# Mutations in a minibinder against a Puccinia graminis hydrophobin

The target is a hydrophobin from Puccinia graminis f. sp. tritici.

Target sequence: MNFAISLLAALLLAISAQSRGTPGTDPNKPFTCASDPSRPTGICIAKASQNEYYVHRADLETVYSCANQSIKNKPVTGTLCCFENYGGVNQPQPTSANALLTSCIAPDP

Starting binder sequence: NNLENDPKIREKYIDQLSKILMRLIKEGKIKLKDIFGDDVDPDPDGPDEEEIRKMLKKMMEKPEKHPLRNIKVILILLGEPIPEEMEEALKASQ

Modelled complex:
């Protein structure tokens, strides 16, 4: 019990102190949005500034993809699953961190 | 169920994430309203860690939310790396 909790604490502290370039979420990785039926829409996000993100819908064939994309010259750094019809299809839309936290969850693992 | 949904484990994640957010705010990488919206009191004295912890707890109390997935979204938005063990814990909780 205490050992497992201590290991989890060390892991979370390592996240805050470490950037090794092998993150658990790769924006180039195909993803799905099936686990929460209220948030089926896959999107790509790129950080524009401290509280501004550019978003558009991910490409969808069999699964969602944001691979090798940029939005308004900012690299895509994340993928999310959002409310139906969230995000722009043909043009990027600006949004805030709070709007994304309210509307979206992380992709299916 | 699984350990990620245990209230004691959730409180530990919230406490640790509040420390990360406090550090990022002190480093000037984020502002409190970037995460919690414009309805946050614009206190010029700056936030303390306990206020951040309470805001995170409130945000994560929705019954449809998964604690690790909520933390993962925050880390994605902040551009912080997500460790492989967190990803494996999310897969095991399905």
């Amino acid at each position: 019990m205490n050992f497992a909790i201590s290991l989890l604490a060390a892991l979370l502290l390592a996240i805050s102190a470490q950037s090794r370039g092998t993150p658990g979420t790769d924006p180039n990785k195909p993803f799905t949005c099936a686990s929460d039926p209220s948030r089926p829409t896959g999107i790509c996000i790129a950080k524009a500034s401290q509280n501004e993100y550019y978003v558009h819908r991910a490409d969808l064939e069999t699964v969602y993809s944001c691979a090798n994309q940029s939005i308004k010259n900012k690299p895509v750094t994340g993928t999310l699953c959002c409310f139906e019809n969230y995000g722009g299809v043909n043009q990027p839309q600006p949004t805030s961190a709070n709007a994304l936290l309210t509307s979206c969850i992380a992709p299916d693992p | 169920n699984n350990l990620e949904n245990d209230p004691k484990i959730r409180e530990k994640y919230i406490d640790q994430l509040s420390k990360i957010l406090m550090r990022l705010i002190k480093e000037g990488k984020i502002k409190l309203k970037d995460i919690f919206g414009d309805d946050v009191d614009p206190d010029p004295d700056g936030p303390d860690e306990e206020e951040i912890r309470k805001m995170l707890k409130k945000m994560m109390e929705k019954p449809e939310k998964h604690p690790l997935r909520n933390i993962k979204v925050i880390l994605i938005l902040l551009g912080e790396p997500i460790p492989e063990e967190m990803e494996e814990a999310l897969k095991a909780s399905q």

All structures and binding outcomes here are computed predictions, not measurements.

## Leu24 to Lys, Asp34 to Glu, Asp45 to Glu and Met55 to Leu

Of these binder residues, only Asp34 has steady contacts, resting against target Asn51 and forming a backbone hydrogen bond with target Asn98. The model predicts greatly improved binding, and this becomes the working design.

Glu34 keeps both contacts, while the other mutated residues stay off the interface. Binder Ile35 gains a backbone hydrogen bond to target Asn98, and binder Arg69 gains packing with target Ile105 and a salt bridge to Asp108, although binder Gly28 loses its bond to target Gln50. The gain may be indirect, and no single mutation can be credited.

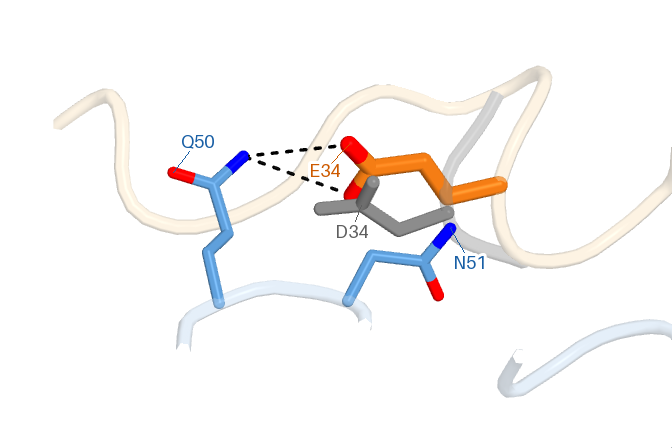
Binder Asp34 to Glu near target Gln50 and Asn51, with the old side chain gray, the new one orange and target residues blue. The close-ups each come from a single predicted structure, whose polar contacts are dashed; the text follows the consensus of the predictions, so the two can differ.

## Lys29 to Val and Ile82 to Thr

Binder Lys29 makes a backbone hydrogen bond to target Gln50, and binder Ile82 lies against target Pro23 and Gly24. Judged against the working design, the variant's predicted hold is far looser, and it is dropped.

No reliable complex emerges. Threonine may cover the target loop less well than isoleucine, or the branched valine may strain the binder's own loop.

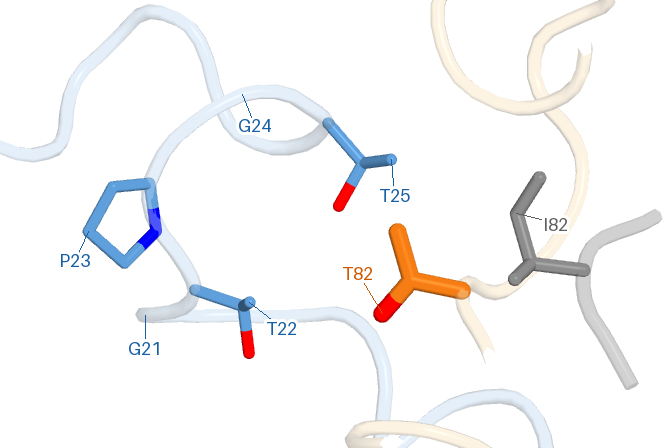
Binder Ile82 to Thr beside target Gly21 through Thr25.

## Glu34 to Asp and Arg53 to Lys

Binder Glu34 contacts target Asn51 and Asn98, whereas binder Arg53 has no lasting partner. According to the structural model, the pair increases binding, and both mutations are carried forward.

The restored Asp34 keeps those contacts and adds hydrogen bonds to target Gln50 and Asn51. Binder Ile35 now meets target Leu101, while binder Lys29 loses its bond to Gln50. The shorter carboxylate plausibly suits these target amides, although Lys53 may contribute from outside the interface.

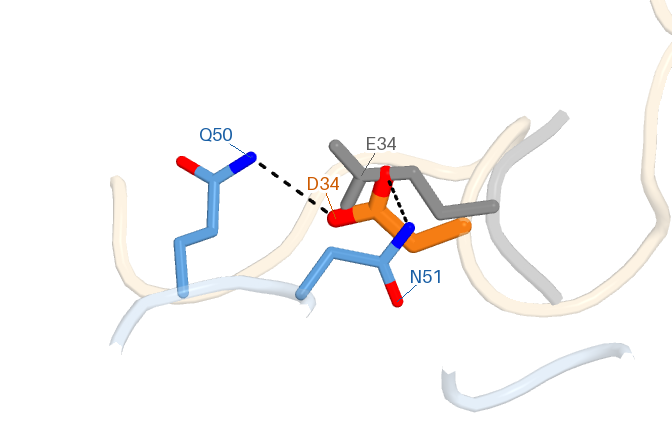
Binder Glu34 to Asp with target Gln50 and Asn51.

## Phe36 to His and Glu80 to Tyr

Binder Phe36 grazes target Asn98, and binder Glu80 grazes target Thr25. With these mutations, the binder is expected to bind much less strongly, so the working design stands.

Neither new residue makes a steady contact. The binder shifts, and its Asp34 loses the hydrogen bonds to target Gln50 and Asn51. The original residues may support the binding geometry despite their marginal contacts.

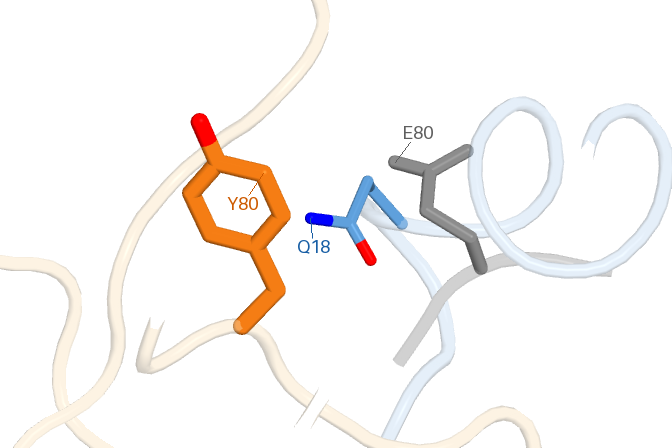
Binder Glu80 to Tyr near target Gln18, with the earlier binder overlaid on the new pose.

## Lys72 to Asp and Glu80 to Gln

Binder Lys72 rests on target Ala106, and binder Glu80 is at the edge of target Thr25. Predicted affinity falls sharply, and the variant is set aside.

In a shifted pose, Asp72 meets target Thr22 instead, and Gln80 still skims Thr25. Binder Arg69 and Val73 lose packing with target Ile105 and Ala106, respectively. Charge reversal near the target's acidic Asp108 could be responsible, as could removal of the charge at binder position 80.

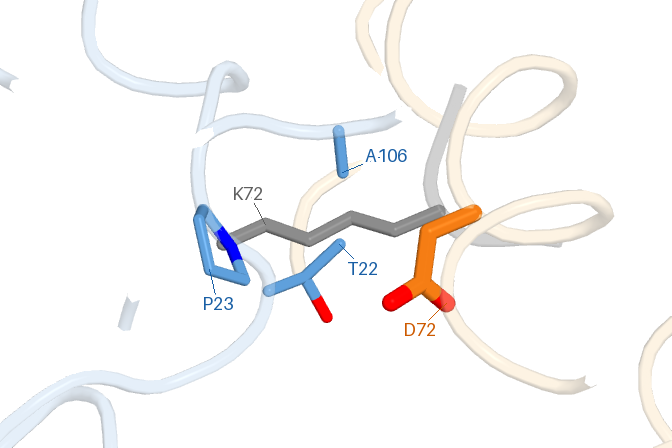
Binder Lys72 to Asp with target Thr22, Pro23 and Ala106, the earlier binder overlaid on the new pose.

## Ile30 to Tyr, Ile35 to Asp, Leu77 to Glu and Glu87 to Phe

Binder Ile30 and Glu87 lightly touch target Gln50 and Gly24, respectively, and binder Ile35 contacts target Asn98 and Leu101. Binder Leu77 nestles among target Tyr53, Ala97, Leu100 and Leu101, with a backbone hydrogen bond to Tyr53. The model indicates severely impaired binding, and the mutations are discarded.

The variant has no dependable placement. Putting carboxylates against a hydrophobic patch is a likely cost, although these mutations cannot be separated.

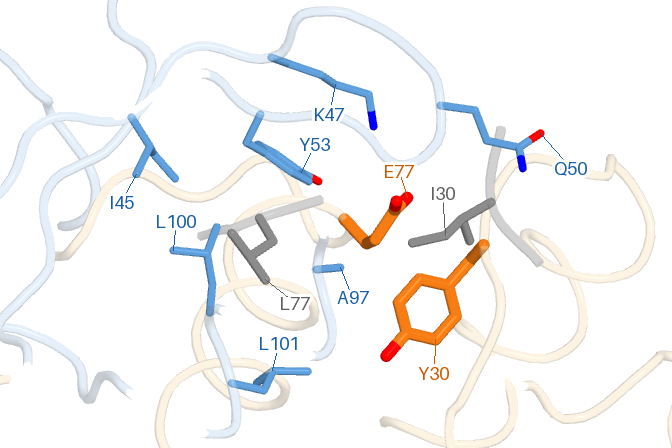
Binder Leu77 to Glu and Ile30 to Tyr, overlaid on the earlier pose near target Gln50, Tyr53, Leu100 and Leu101.

## Arg69 to Val and Glu87 to Ala

Binder Arg69 lies along target Ile105 and Ala106, hydrogen-bonds to Ser35 and the backbone of Ala106 and Pro107, and pairs with Asp108. Binder Glu87 only brushes target Gly24. The variant's modelled grip is much weaker, and the working design is retained.

The model cannot settle on a complex. Valine probably lacks the reach and polar tip to span this site, though Ala87 may share the cost.

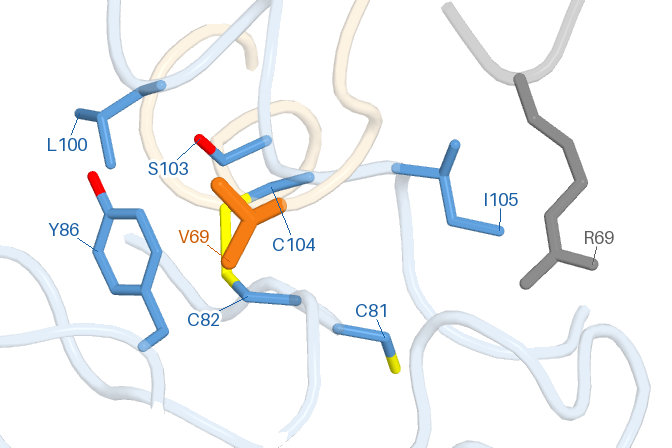
Binder Arg69 to Val, overlaid on the earlier pose near target Leu100, Cys104 and Ile105.

## Lys29 to Asp, Ile76 to Tyr, Leu77 to Tyr and Leu90 to Tyr

Binder Lys29 skims target Lys47 and Gln50, while binder Ile76 and Leu90 rest on target Thr25 and Pro109, respectively. Binder Leu77 fills the hydrophobic patch beside target Tyr53. According to the model, these mutations greatly decrease binding, and none is kept.

No convincing arrangement is found. Bulky tyrosines may crowd surfaces that accommodate aliphatic side chains, but Asp29 could also matter.

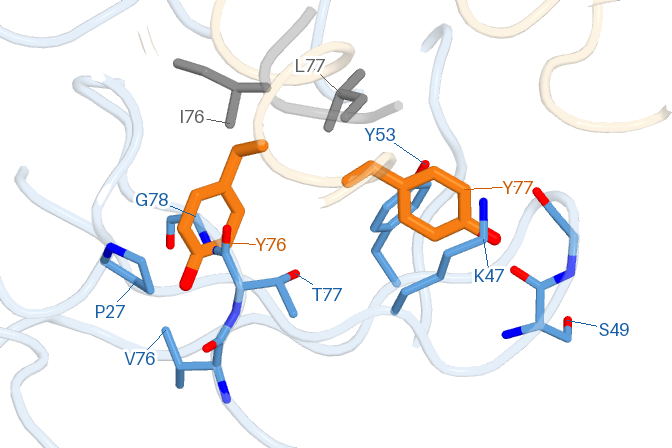
Binder Leu77 to Tyr and Ile76 to Tyr, overlaid on the earlier pose near target Lys47, Tyr53 and Gly78.

## Ile35 to Ser and Gly79 to Ile

Binder Ile35 covers target Leu101 and bonds through its backbone to Asn98, while binder Gly79 has no stable contact. So mutated, the binder is predicted to bind far less strongly, and it is not adopted.

Its position on the target is unresolved. Serine offers little hydrophobic surface to Leu101, and a beta-branched residue may fit poorly in the loop at binder position 79.

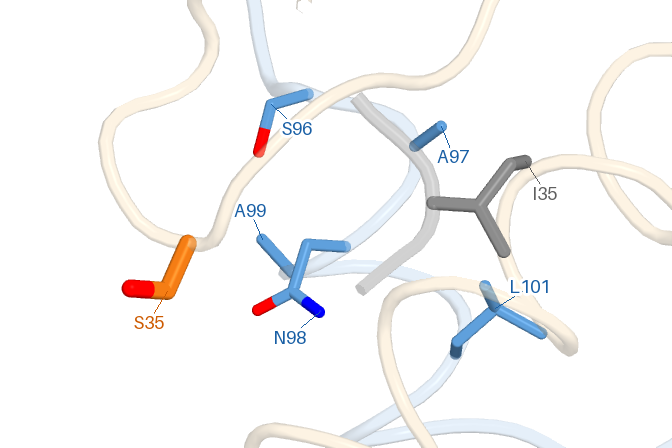
Binder Ile35 to Ser, overlaid on the earlier pose near target Ala97, Asn98 and Leu101.

## Arg69 to Tyr

Binder Arg69 links target Ser35 with the stretch from Ile105 to Asp108. Computed affinity stays about level, and the working design keeps arginine.

Tyr69 preserves the Ser35 hydrogen bond and the packing with Ile105 and Ala106, and it also reaches target Pro109. The Asp108 salt bridge and the bonds to the target backbone disappear. A large side chain with a polar tip apparently suffices, even without charge.

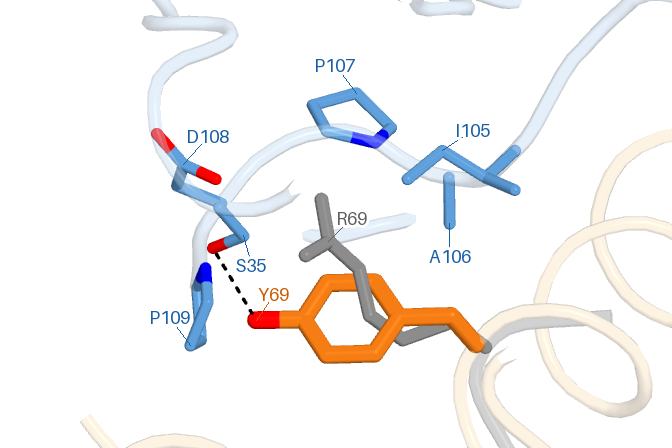
Binder Arg69 to Tyr with target Ser35 and Ile105 through Pro109.

## Glu80 to Ser

Binder Glu80 makes only glancing contact with target Thr25. The model predicts strongly impaired binding, so glutamate stays.

No trustworthy complex forms in the model, which so faint a contact does not explain. The Tyr80 and Gln80 designs also fare badly, suggesting that the negative charge matters, perhaps to the binder's own loop.

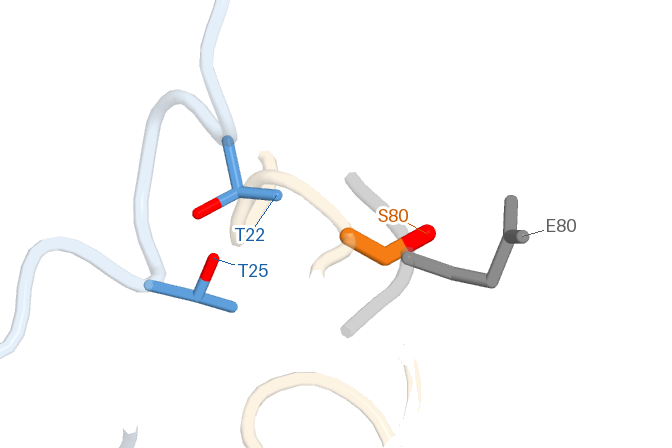
Binder Glu80 to Ser, overlaid on the earlier pose near target Thr22 and Thr25.

## Pro63 to Asn

Binder Pro63 sits in a loop with no persistent target contact. Against the working design, the variant's predicted hold is firmer, and it takes over that role.

Asn63 just brushes target Arg39 and Ile105. Binder Asn70 gains a hydrogen bond to the backbone of target Leu101, and binder Arg69 trades its bond to target Pro107 for a backbone pairing with Ala106, which binder Val73 releases. Removing proline may let the following helix seat better.

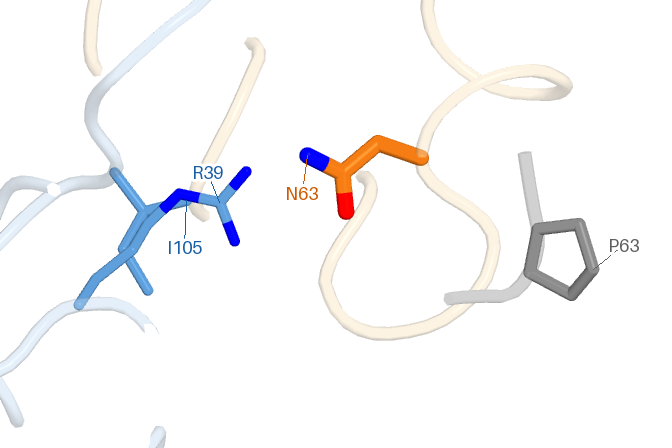
Binder Pro63 to Asn near target Arg39 and Ile105, with the earlier binder overlaid on the new pose.

## Ile30 to Phe and Ile35 to Val

Binder Ile30 grazes target Gln50, and binder Ile35 contacts target Asn98 and Leu101. In the structural model, the pair decreases binding and is left behind.

Both new residues retain those contacts, but binder Asp34 loses its bond to target Gln50, and binder Leu77 and Ile82 lose packing with target Leu101 and Gly24, respectively. Altered side-chain volumes may slightly displace the neighbouring interface.

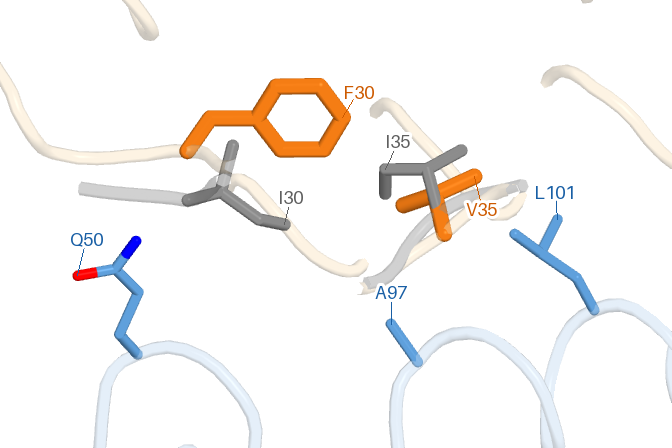
Binder Ile35 to Val and Ile30 to Phe with target Gln50, Ala97 and Leu101.

## Gly79 to Leu and Lys91 to Leu

Binder Gly79 has no regular partner, and binder Lys91 leans on target Pro109. With both mutations, the binder is expected to bind about as strongly, and the working design is unchanged.

Leu79 reaches target Lys47 and Thr77, and Leu91 still meets Pro109. Binder Asn70 and Ile82 lose contacts with target Leu101 and Gly24, respectively, perhaps offsetting the additions. Glycine thus appears dispensable at position 79.

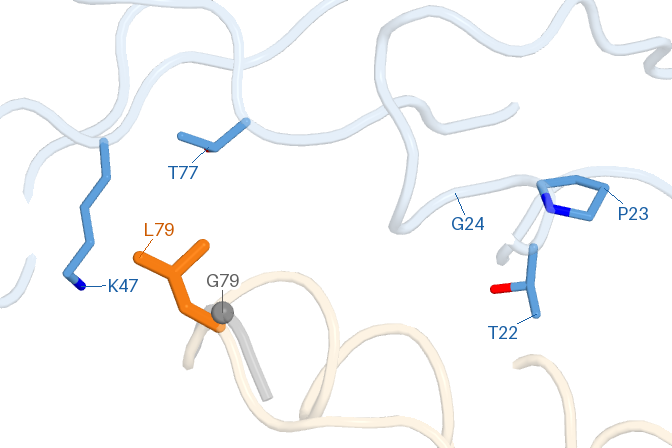
Binder Gly79 to Leu with target Thr22, Pro23, Gly24, Lys47 and Thr77.

## Tyr13 to Phe and Asp41 to Pro

Neither binder Tyr13, in the first helix, nor binder Asp41, in a loop, touches the target consistently. Predicted affinity rises, and both mutations enter the working design.

The new residues also stay off the interface, so contacts do not account for the gain. Better internal packing or a stiffer loop is possible.

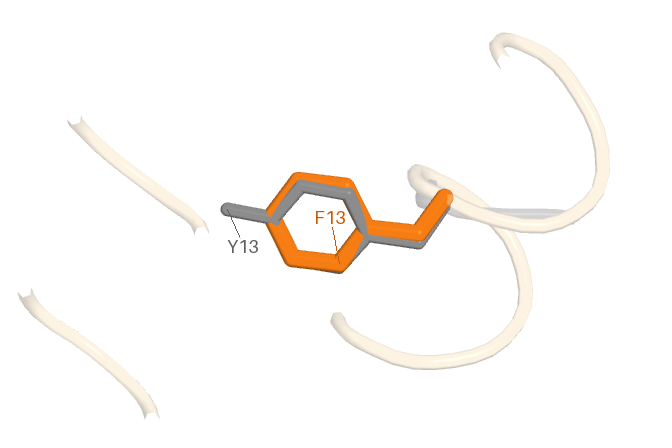
Binder Tyr13 to Phe, with no target residue close enough to draw.

## Arg69 to Ile and Leu77 to Met

Binder Arg69 engages target Ser35, Ile105, Ala106 and Asp108, and binder Leu77 occupies the patch formed by target Tyr53, Ala97, Leu100 and Leu101. The model reports greatly impaired binding, and the variant is dropped.

Met77 keeps leucine's contacts, but Ile69 holds only target Ile105. The pose moves, and binder Asp34 and Ile35 lose hydrogen bonds to target Gln50 and Asn98, respectively. Lost reach and polarity at position 69 would fit the valine and tyrosine designs, although Met77 is not tested alone.

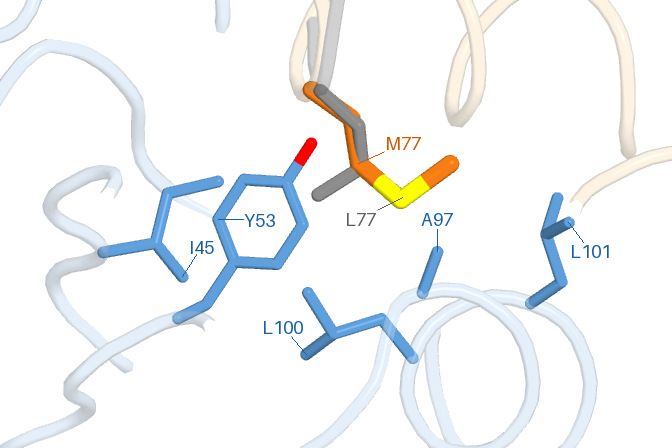
Binder Leu77 to Met with target Ile45, Tyr53, Ala97, Leu100 and Leu101.

## Final design and target preferences

The best design carries Tyr13 to Phe, Leu24 to Lys, Asp41 to Pro, Asp45 to Glu, Arg53 to Lys, Met55 to Leu and Pro63 to Asn. It is predicted to bind far better than the starting binder, with a confidently modelled interface.

Final binder sequence: NNLENDPKIREKFIDQLSKILMRKIKEGKIKLKDIFGDDVPPDPEGPDEEEIKKLLKKMMEKNEKHPLRNIKVILILLGEPIPEEMEEALKASQ

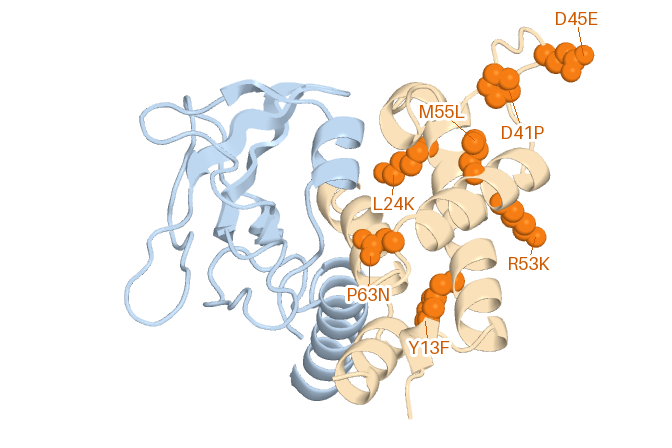
The final complex, with the target pale blue, the binder pale orange and side chains that differ from the start as orange spheres.

The predictions favor aliphatic side chains over the target's hydrophobic patch: binder Leu77 against Tyr53, Ala97, Leu100 and Leu101, supported by binder Ile35, Met59, Val73, Ile74 and Ile76 around target Leu80 and Leu101. At the polar edges, they favor binder Asp34 beside target Gln50 and Asn51, and a long, polar-tipped residue at binder position 69, arginine or tyrosine, spanning target Ser35, Ile105 and Ala106. Binder Lys72 and Ile82 maintain packing with target Ala106 and the loop around Gly24.

The predictions most clearly disfavor replacing binder Glu80. They also disfavor, on evidence from combined mutations only, short branched residues at binder position 69, small polar residues at 35, and charged or aromatic residues at 77. The retained mutations all make little or no direct contact, so modelled gains appear to come from supporting the interface while preserving its central side chains.